Mutating a helical minibinder against a DUF892 family protein

This site on a DUF892 family protein from Mucilaginibacter is a helical surface where a few nonpolar side chains lie among many aspartates and glutamates. A binder has to cover it while making up for the water that those acids lose. The starting design, which is the first reference, is a 76-residue minibinder with two helices. All structures and changes in binding here come from computation, not experiment.

Target: MAIEPSHRTDPAVLKHLFTHNLNKLYYGKLYIKNNLPHLTETASFKALQLALQELHDDVEKHLARLEEIYKVMNITPSDEECIPVKAIFKETFALEKKGIGMELLGDMNIMLYMQLIEHININAFRMLRILAKALKLEDMEQLLLESFDESIDDDRLFMLITNEYLSTQGYDEIA

Starting binder: MIDELLDEALAAKVAAYRGWRKAADARYERRARGISSRREQYRLRRSSRRRVARKFRGLFDYLDALFARLRRRRRR

Modelled complex:
């Protein structure tokens, strides 16, 4: 009698992995939403304050789409640790306290760490899209794509502001 | 003083970008009501946002050239 091996990952395991990572992303986004207003008040330059407000508006859209996913799947969010997101925010606030008297340096640090946050979320959306595709959850896949694209746009905005600050500070062509 | 003028110009660029994104989203909502496919609805919105991104980049290029000229004149 021959024993036939299984070659397929159990869909229940994939669904568990999807749900686990969905919870981590959701609570990470809640943490970002709750901490962005304080970070915006800390920023010295108006352009950065406006970019942080734009990110806050997009995070609200992302949370709304994640909540739609929970509803469609008929599950409720379960509290999960979002340690990397919390650690980056903690470091961002710690650097601001130490950077007394240097407005540009403080704002540059904010932009660098916020780009790190966005890359964590971009990767999380990408991985969830892969899992949604494997689970044949096309509506979920589309919602995750939309949030992924917005996160790319937010990261690019911070990059453009960073480049403009550096150009203004003496990186222009010699005349 | 120059830093304040440059921040105000950059802030105006970011504010315009935010306004154009909001207008594009509003137009997307109106046009999407007749489209049943979420994928097609999103393609429309993404196209609008790409136009916003190009306009935003063009505004940056113009203002950068202007401020570079003003800095050269003030160094005299």
């Amino acid at each position: 009698m021959a024993i036939e091996p299984s070659h397929r990952t159990d869909p229940a395991v994939l669904k568990h992995l999807f749900t686990h990572n969905l919870n981590k992303l959701y609570y990470g986004k809640l943490y970002i939403k709750n901490n962005l207003p304080h970070l915006t008040e800390t920023a010295s330059f108006k352009a950065l304050q406006l970019a942080l407000q734009e990110l806050h508006d997009d995070v609200e859209k992302h949370l709304a789409r994640l909540e739609e996913i929970y509803k469609v799947m008929n599950i409720t969010p379960s509290d999960e640790e979002c340690i990397p997101v919390k650690a980056i925010f903690k470091e961002t606030f710690a650097l601001e306290k130490k950077g007394i008297g240097m407005e540009l340096l403080g704002d540059m640090n904010i932009m660098l760490y916020m780009q790190l946050i966005e890359h964590i979320n971009i990767n999380a959306f990408r991985m969830l899209r892969i899992l949604a595709k494997a689970l044949k959850l096309e509506d979920m896949e589309q919602l995750l794509l939309e949030s992924f694209d917005e996160s790319i746009d937010d990261d690019r905005l911070f990059m453009l502001i960073t480049n403009e600050y550096l150009s203004t500070q003496g990186y222009d062509e010699i005349a | 003083m120059i830093d304040e003028l440059l921040d105000e110009a950059l802030a105006a660029k970011v504010a315009a970008y935010r306004g154009w994104r909001k207008a594009a989203d509003a137009r997307y909502e109106r046009r999407a009501r007749g489209i049943s496919s979420r994928r097609e609805q999103y393609r429309l919105r993404r196209s609008s946002r790409r136009r916003v991104a190009r306009k935003f980049r063009g505004l940056f290029d113009y203002l950068d050239a202007l401020f570079a000229r003003l800095r050269r004149r003030r160094r005299r």

R18H, in helix 1, sends computed binding sharply down. The arginine lies against target L50, hydrogen-bonds to Q53 and forms salt bridges with E54 and D57. Histidine is shorter and mostly neutral, so it probably cannot do the same, although this mutant cannot be placed reliably on the target.

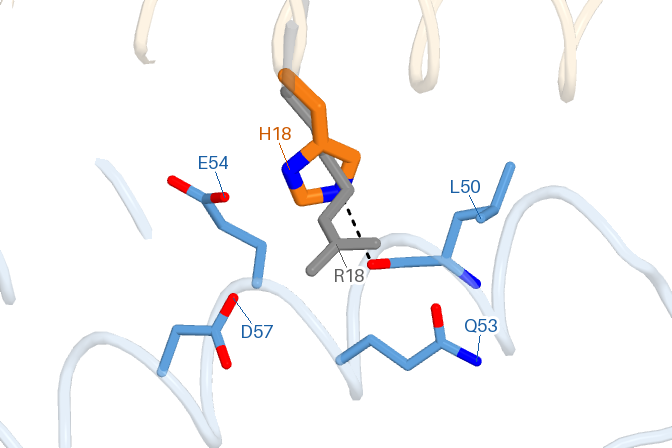
R18H, with the old side chain in gray, the new one in orange, and target L50, Q53, E54 and D57 in blue. Dashes in these pictures mark polar contacts in a single prediction; some don't hold up in repeat predictions, and the text doesn't count them.

Y17M, one position earlier, is predicted to diminish binding. Both side chains touch target L157, but binder R21 loses its salt bridge to target D58 and its packing against E54, while binder R46 gains a bridge to target D153. The cost may lie in these indirect shifts.

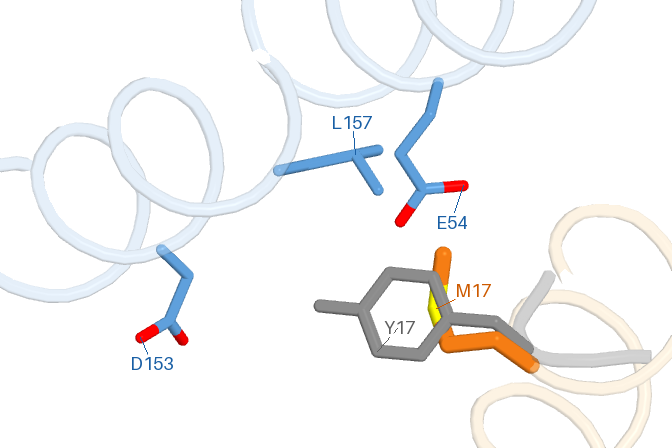
Y17M beside target E54, D153 and L157.

With D7Q, early in helix 1, predicted binding is essentially unchanged. Glutamine stays against target F45 but gives up the aspartate's hydrogen bonds to the backbone of target K46 and A47, which suggests that they contribute little.

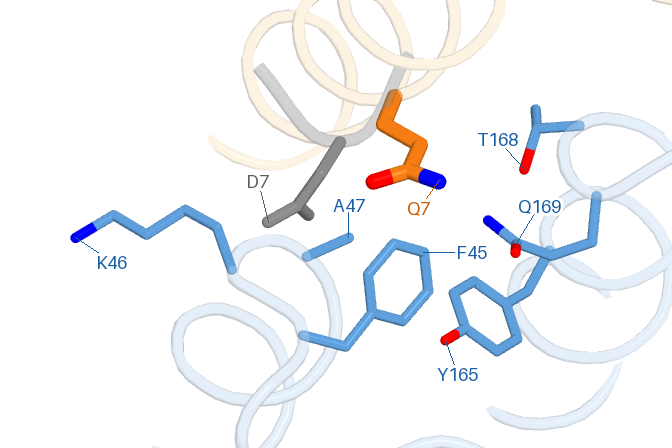
D7Q near target F45, K46 and A47.

Combining R18V with R72F greatly reduces predicted binding. Valine touches only target E54 and cannot form salt bridges. Position 72, in helix 2, has no lasting contact before or after, so R18V is the likelier cause, though the pair does not isolate it.

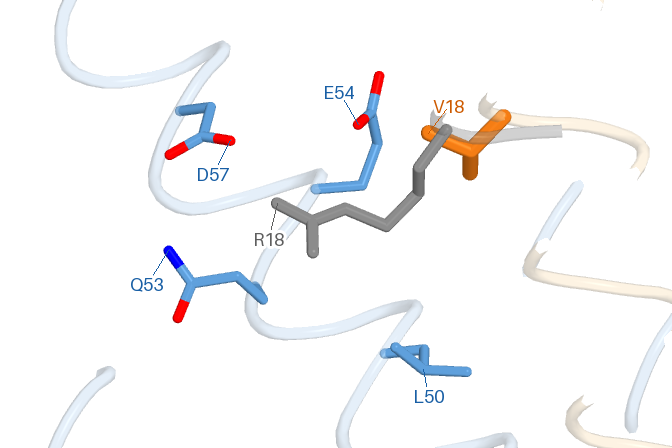
R18V with target L50, Q53, E54 and D57.

Computed binding goes down with R18T alone. Threonine also keeps only the contact with target E54. Every replacement tried here is shorter than arginine and lacks its stable positive charge, so both reach and charge probably matter.

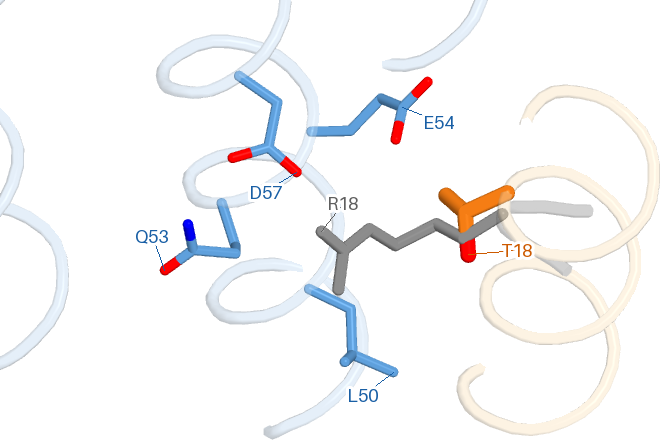
R18T facing target L50, Q53, E54 and D57.

D7V leaves predicted binding about where it was. Valine loses the contacts with target F45, K46 and A47 and only grazes T168, further evidence that the aspartate is dispensable.

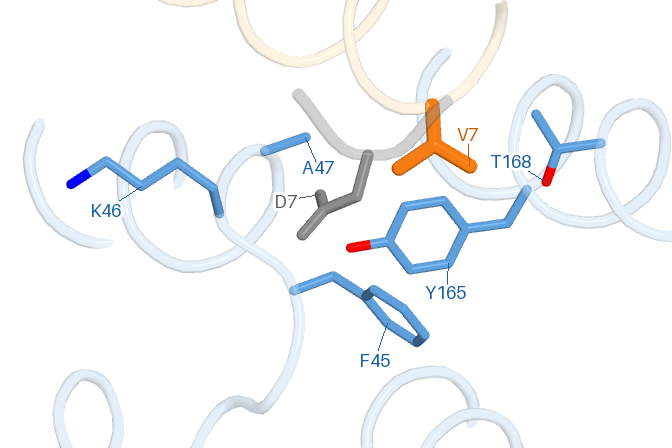
D7V among target F45, K46, A47 and T168.

E8Y, next along helix 1, makes no appreciable difference to computed binding. The glutamate merely brushes target K46, and tyrosine finds no stable partner, as expected at the edge of an interface.

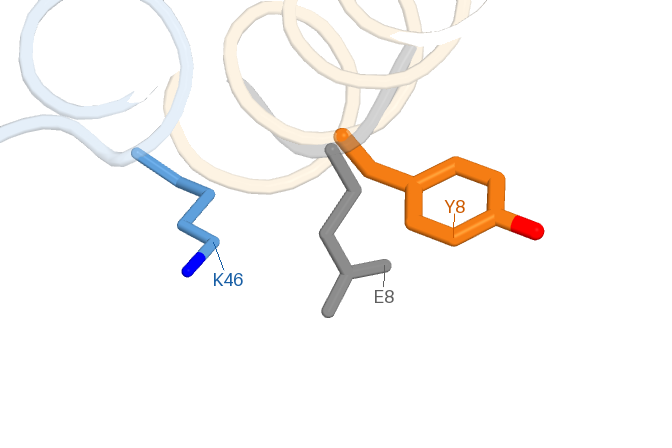
E8Y and target K46.

The helix 1 pair A11F and R21K is predicted neither to boost nor to diminish binding. Phenylalanine adds target L50 to the alanine's contacts with K46 and A47. Lysine keeps the salt bridges to target E54 and D58 but not the one to D154. A gain may offset a loss, or both mutations may be neutral. The starting design is still the reference.

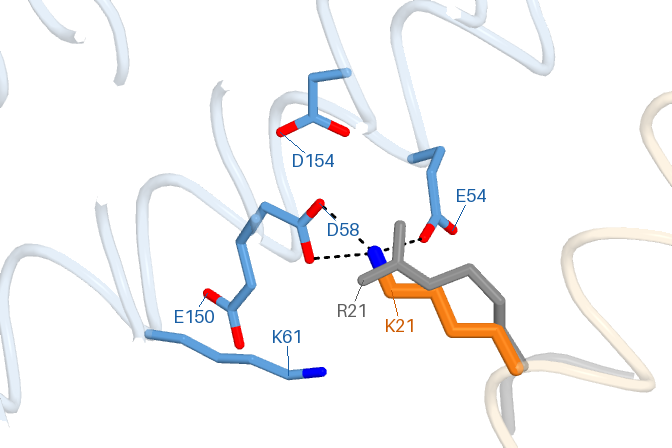
R21K with target E54, D58, K61 and D154.

With R45F, in helix 2, computed binding goes up. The arginine sits near a like charge, target R65, whereas phenylalanine rests against target E146 and E150. Binder Y28 also gains a hydrogen bond to target E146. Relieving repulsion and covering the glutamates' methylene groups plausibly outweigh the salt bridges lost elsewhere, to target E150 and D154. This mutant becomes the reference.

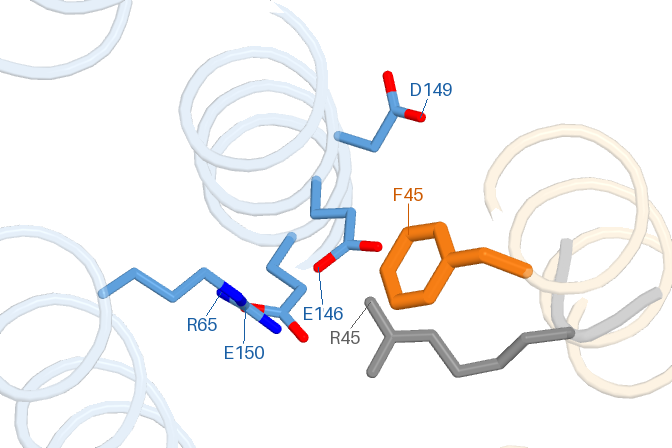
R45F amid target R65, E146, D149 and E150.

Adding R38P and R46Q, both in helix 2, is predicted to boost binding. Proline gives up a salt bridge to target D139 but stays against D139 and Q142 and adds E138. Glutamine hydrogen-bonds to target D149, which R46 hardly reaches in the reference, and binder F45 now meets that aspartate too. A closer fit may matter more than charge here, but neither mutation can be credited alone. Both are carried forward.

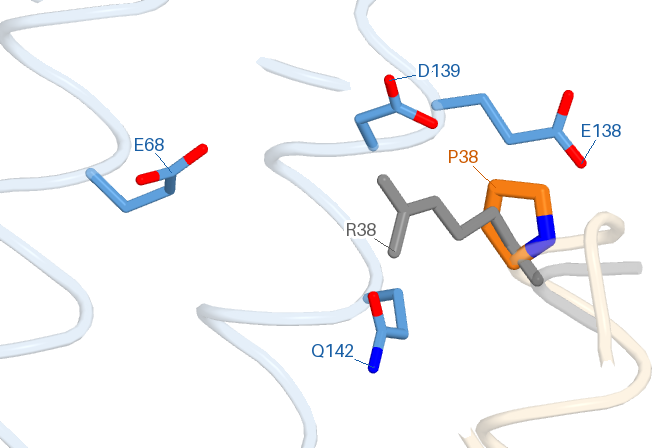
R38P next to target E138, D139 and Q142.

Predicted binding is about the same after K22R in helix 1. The lysine only skims target D57, while arginine forms salt bridges with E54 and D57. Binder R18 already engages those acids, which may be why another cation adds little. The mutation is not kept.

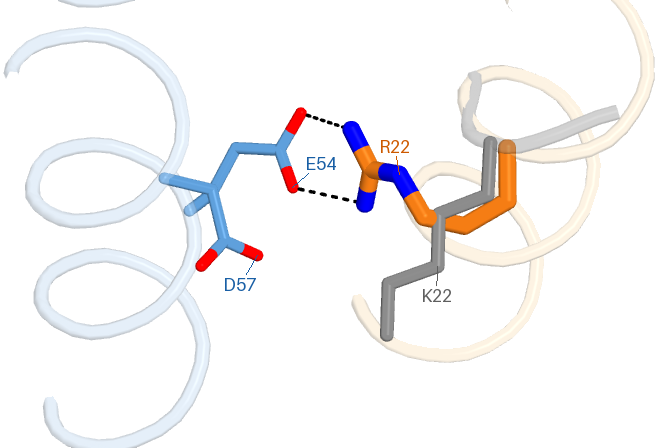
K22R opposite target E54 and D57.

M1G together with D7M leaves computed binding level. The binder's first residue has no steady partner in either form. Methionine at position 7 lies against target F45 and Y165, in place of hydrogen bonds to K46, A47 and Y165, apparently an even trade. The reference stands.

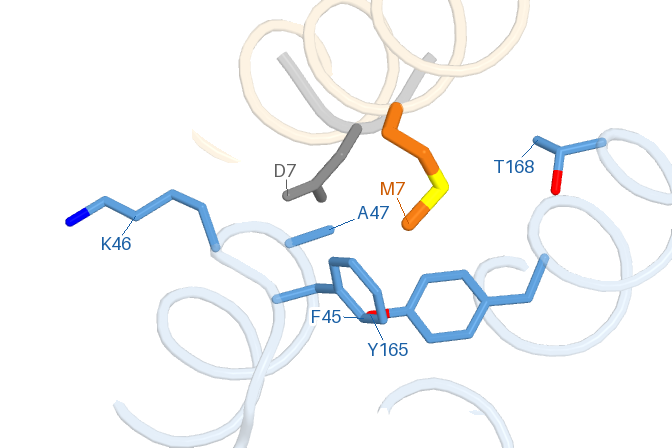
D7M with target F45, K46, A47 and Y165.

V14A, in the middle of helix 1, is predicted to diminish binding severely. The valine sits against target L50 and L157. With alanine, the binder adopts a different pose, leaving this residue in faint contact with target Q142. Valine's branched side chain seems to anchor the helix on the nonpolar patch.

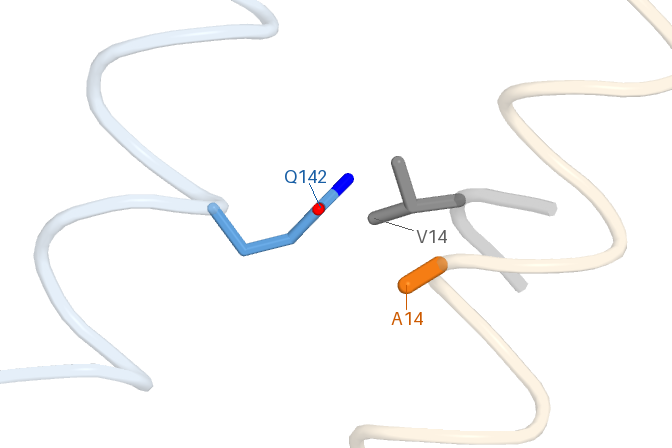
V14A and target Q142, with the old binder laid onto the new pose.

Computed binding holds steady with D64E in helix 2. The aspartate lies close to another acid, target E164, and the glutamate makes no persistent contact. Any repulsion relieved appears minor, and D64 stays.

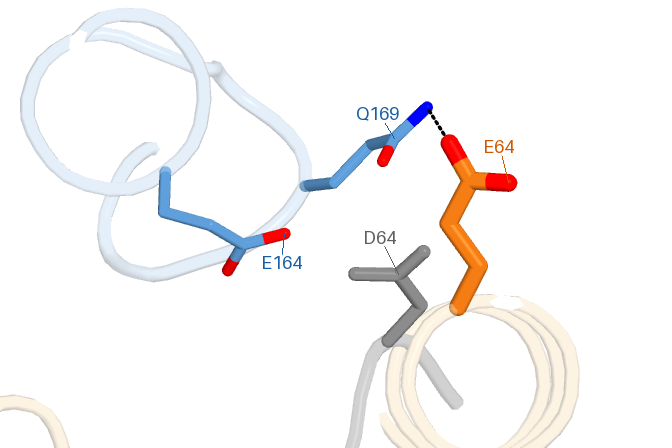
D64E shown with target E164 and Q169.

Predicted binding is improved by Y17H. Histidine touches target E54 and L157, as the tyrosine does. Nearby, binder V14 gains contacts with target A47 and A51, and binder K13 bridges to target E164, while binder F56 and F60 lose touch with target L157 and L160. A smaller polar ring may let helix 1 settle in a way that the flexible methionine, tested on the starting design, does not. This mutant is the new reference.

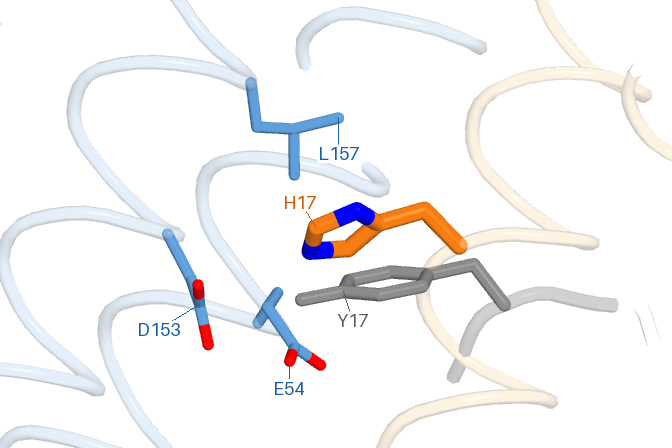
Y17H alongside target E54, D153 and L157.

When D7R and K22R are made together, computed binding goes down. R7 keeps a hydrogen bond with target T168, now to its backbone, and R22 gains a salt bridge to target D57. Binder H17, however, trades its packing against target E54 and L157 for a hydrogen bond to E54, which may be the cost. K22R alone is neutral on an earlier reference, so suspicion falls on D7R or the combination. Neither mutation is kept.

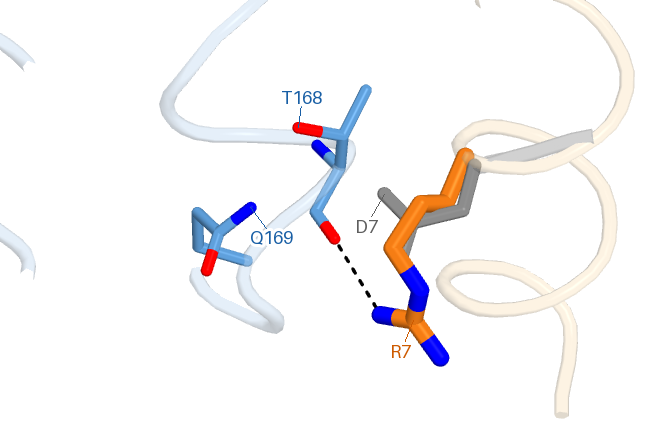
D7R by target T168 and Q169.

A15E, in helix 1, reduces predicted binding. Both residues make only glancing contact with target L50, so the direct contacts do not explain it. Despite some gains elsewhere, binder K13 loses its bridge to target E164, and binder V14 and H17 lose packing against target A47 and E54. An added acid near this acidic surface may nudge the helix aside.

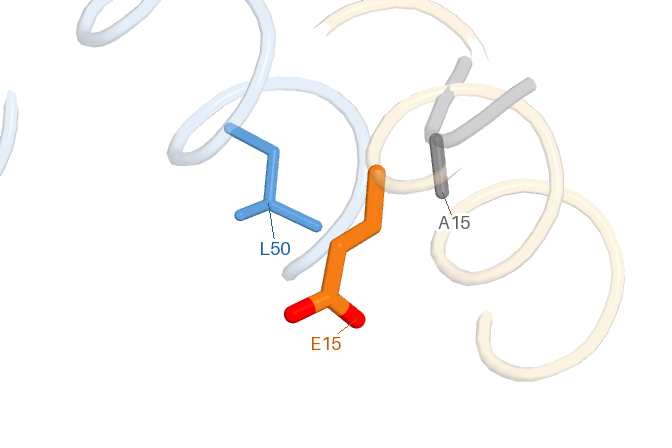
A15E and target L50.

The best design overall carries Y17H, R38P, R45F and R46Q. Its predicted binding is greatly improved over the start, and its interface is modelled with confidence.

Final binder: MIDELLDEALAAKVAAHRGWRKAADARYERRARGISSPREQYRLFQSSRRRVARKFRGLFDYLDALFARLRRRRRR

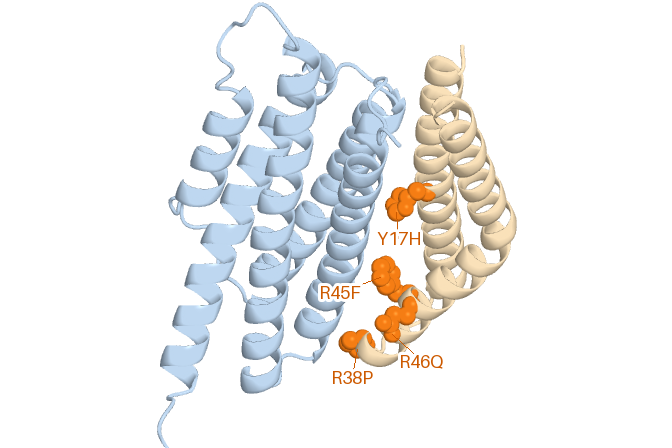
The final complex, with the target in pale blue, the binder in pale orange, and side chains that differ from the start as orange spheres.

For this target, the predictions favor a helix 1 with a nonpolar anchor, V14, on the patch around target L50 and L157, and a long cation, R18, reaching target E54 and D57. A compact polar ring suits binder position 17, and either arginine or lysine at 21 pairs with target E54 and D58. On helix 2 they favor an aromatic ring at 45 over target E146 and E150, along with the pairing of P38 near target Q142 and Q46 near target D149. Binder positions 7, 8 and 64 tolerate several changes without predicted gain.

The predictions argue against shrinking binder V14, replacing R18 with a short neutral residue, putting an acid at 15, combining arginines at 7 and 22, or leaving a cation beside target R65. Acidic as the site is, extra salt bridges do not by themselves raise computed binding.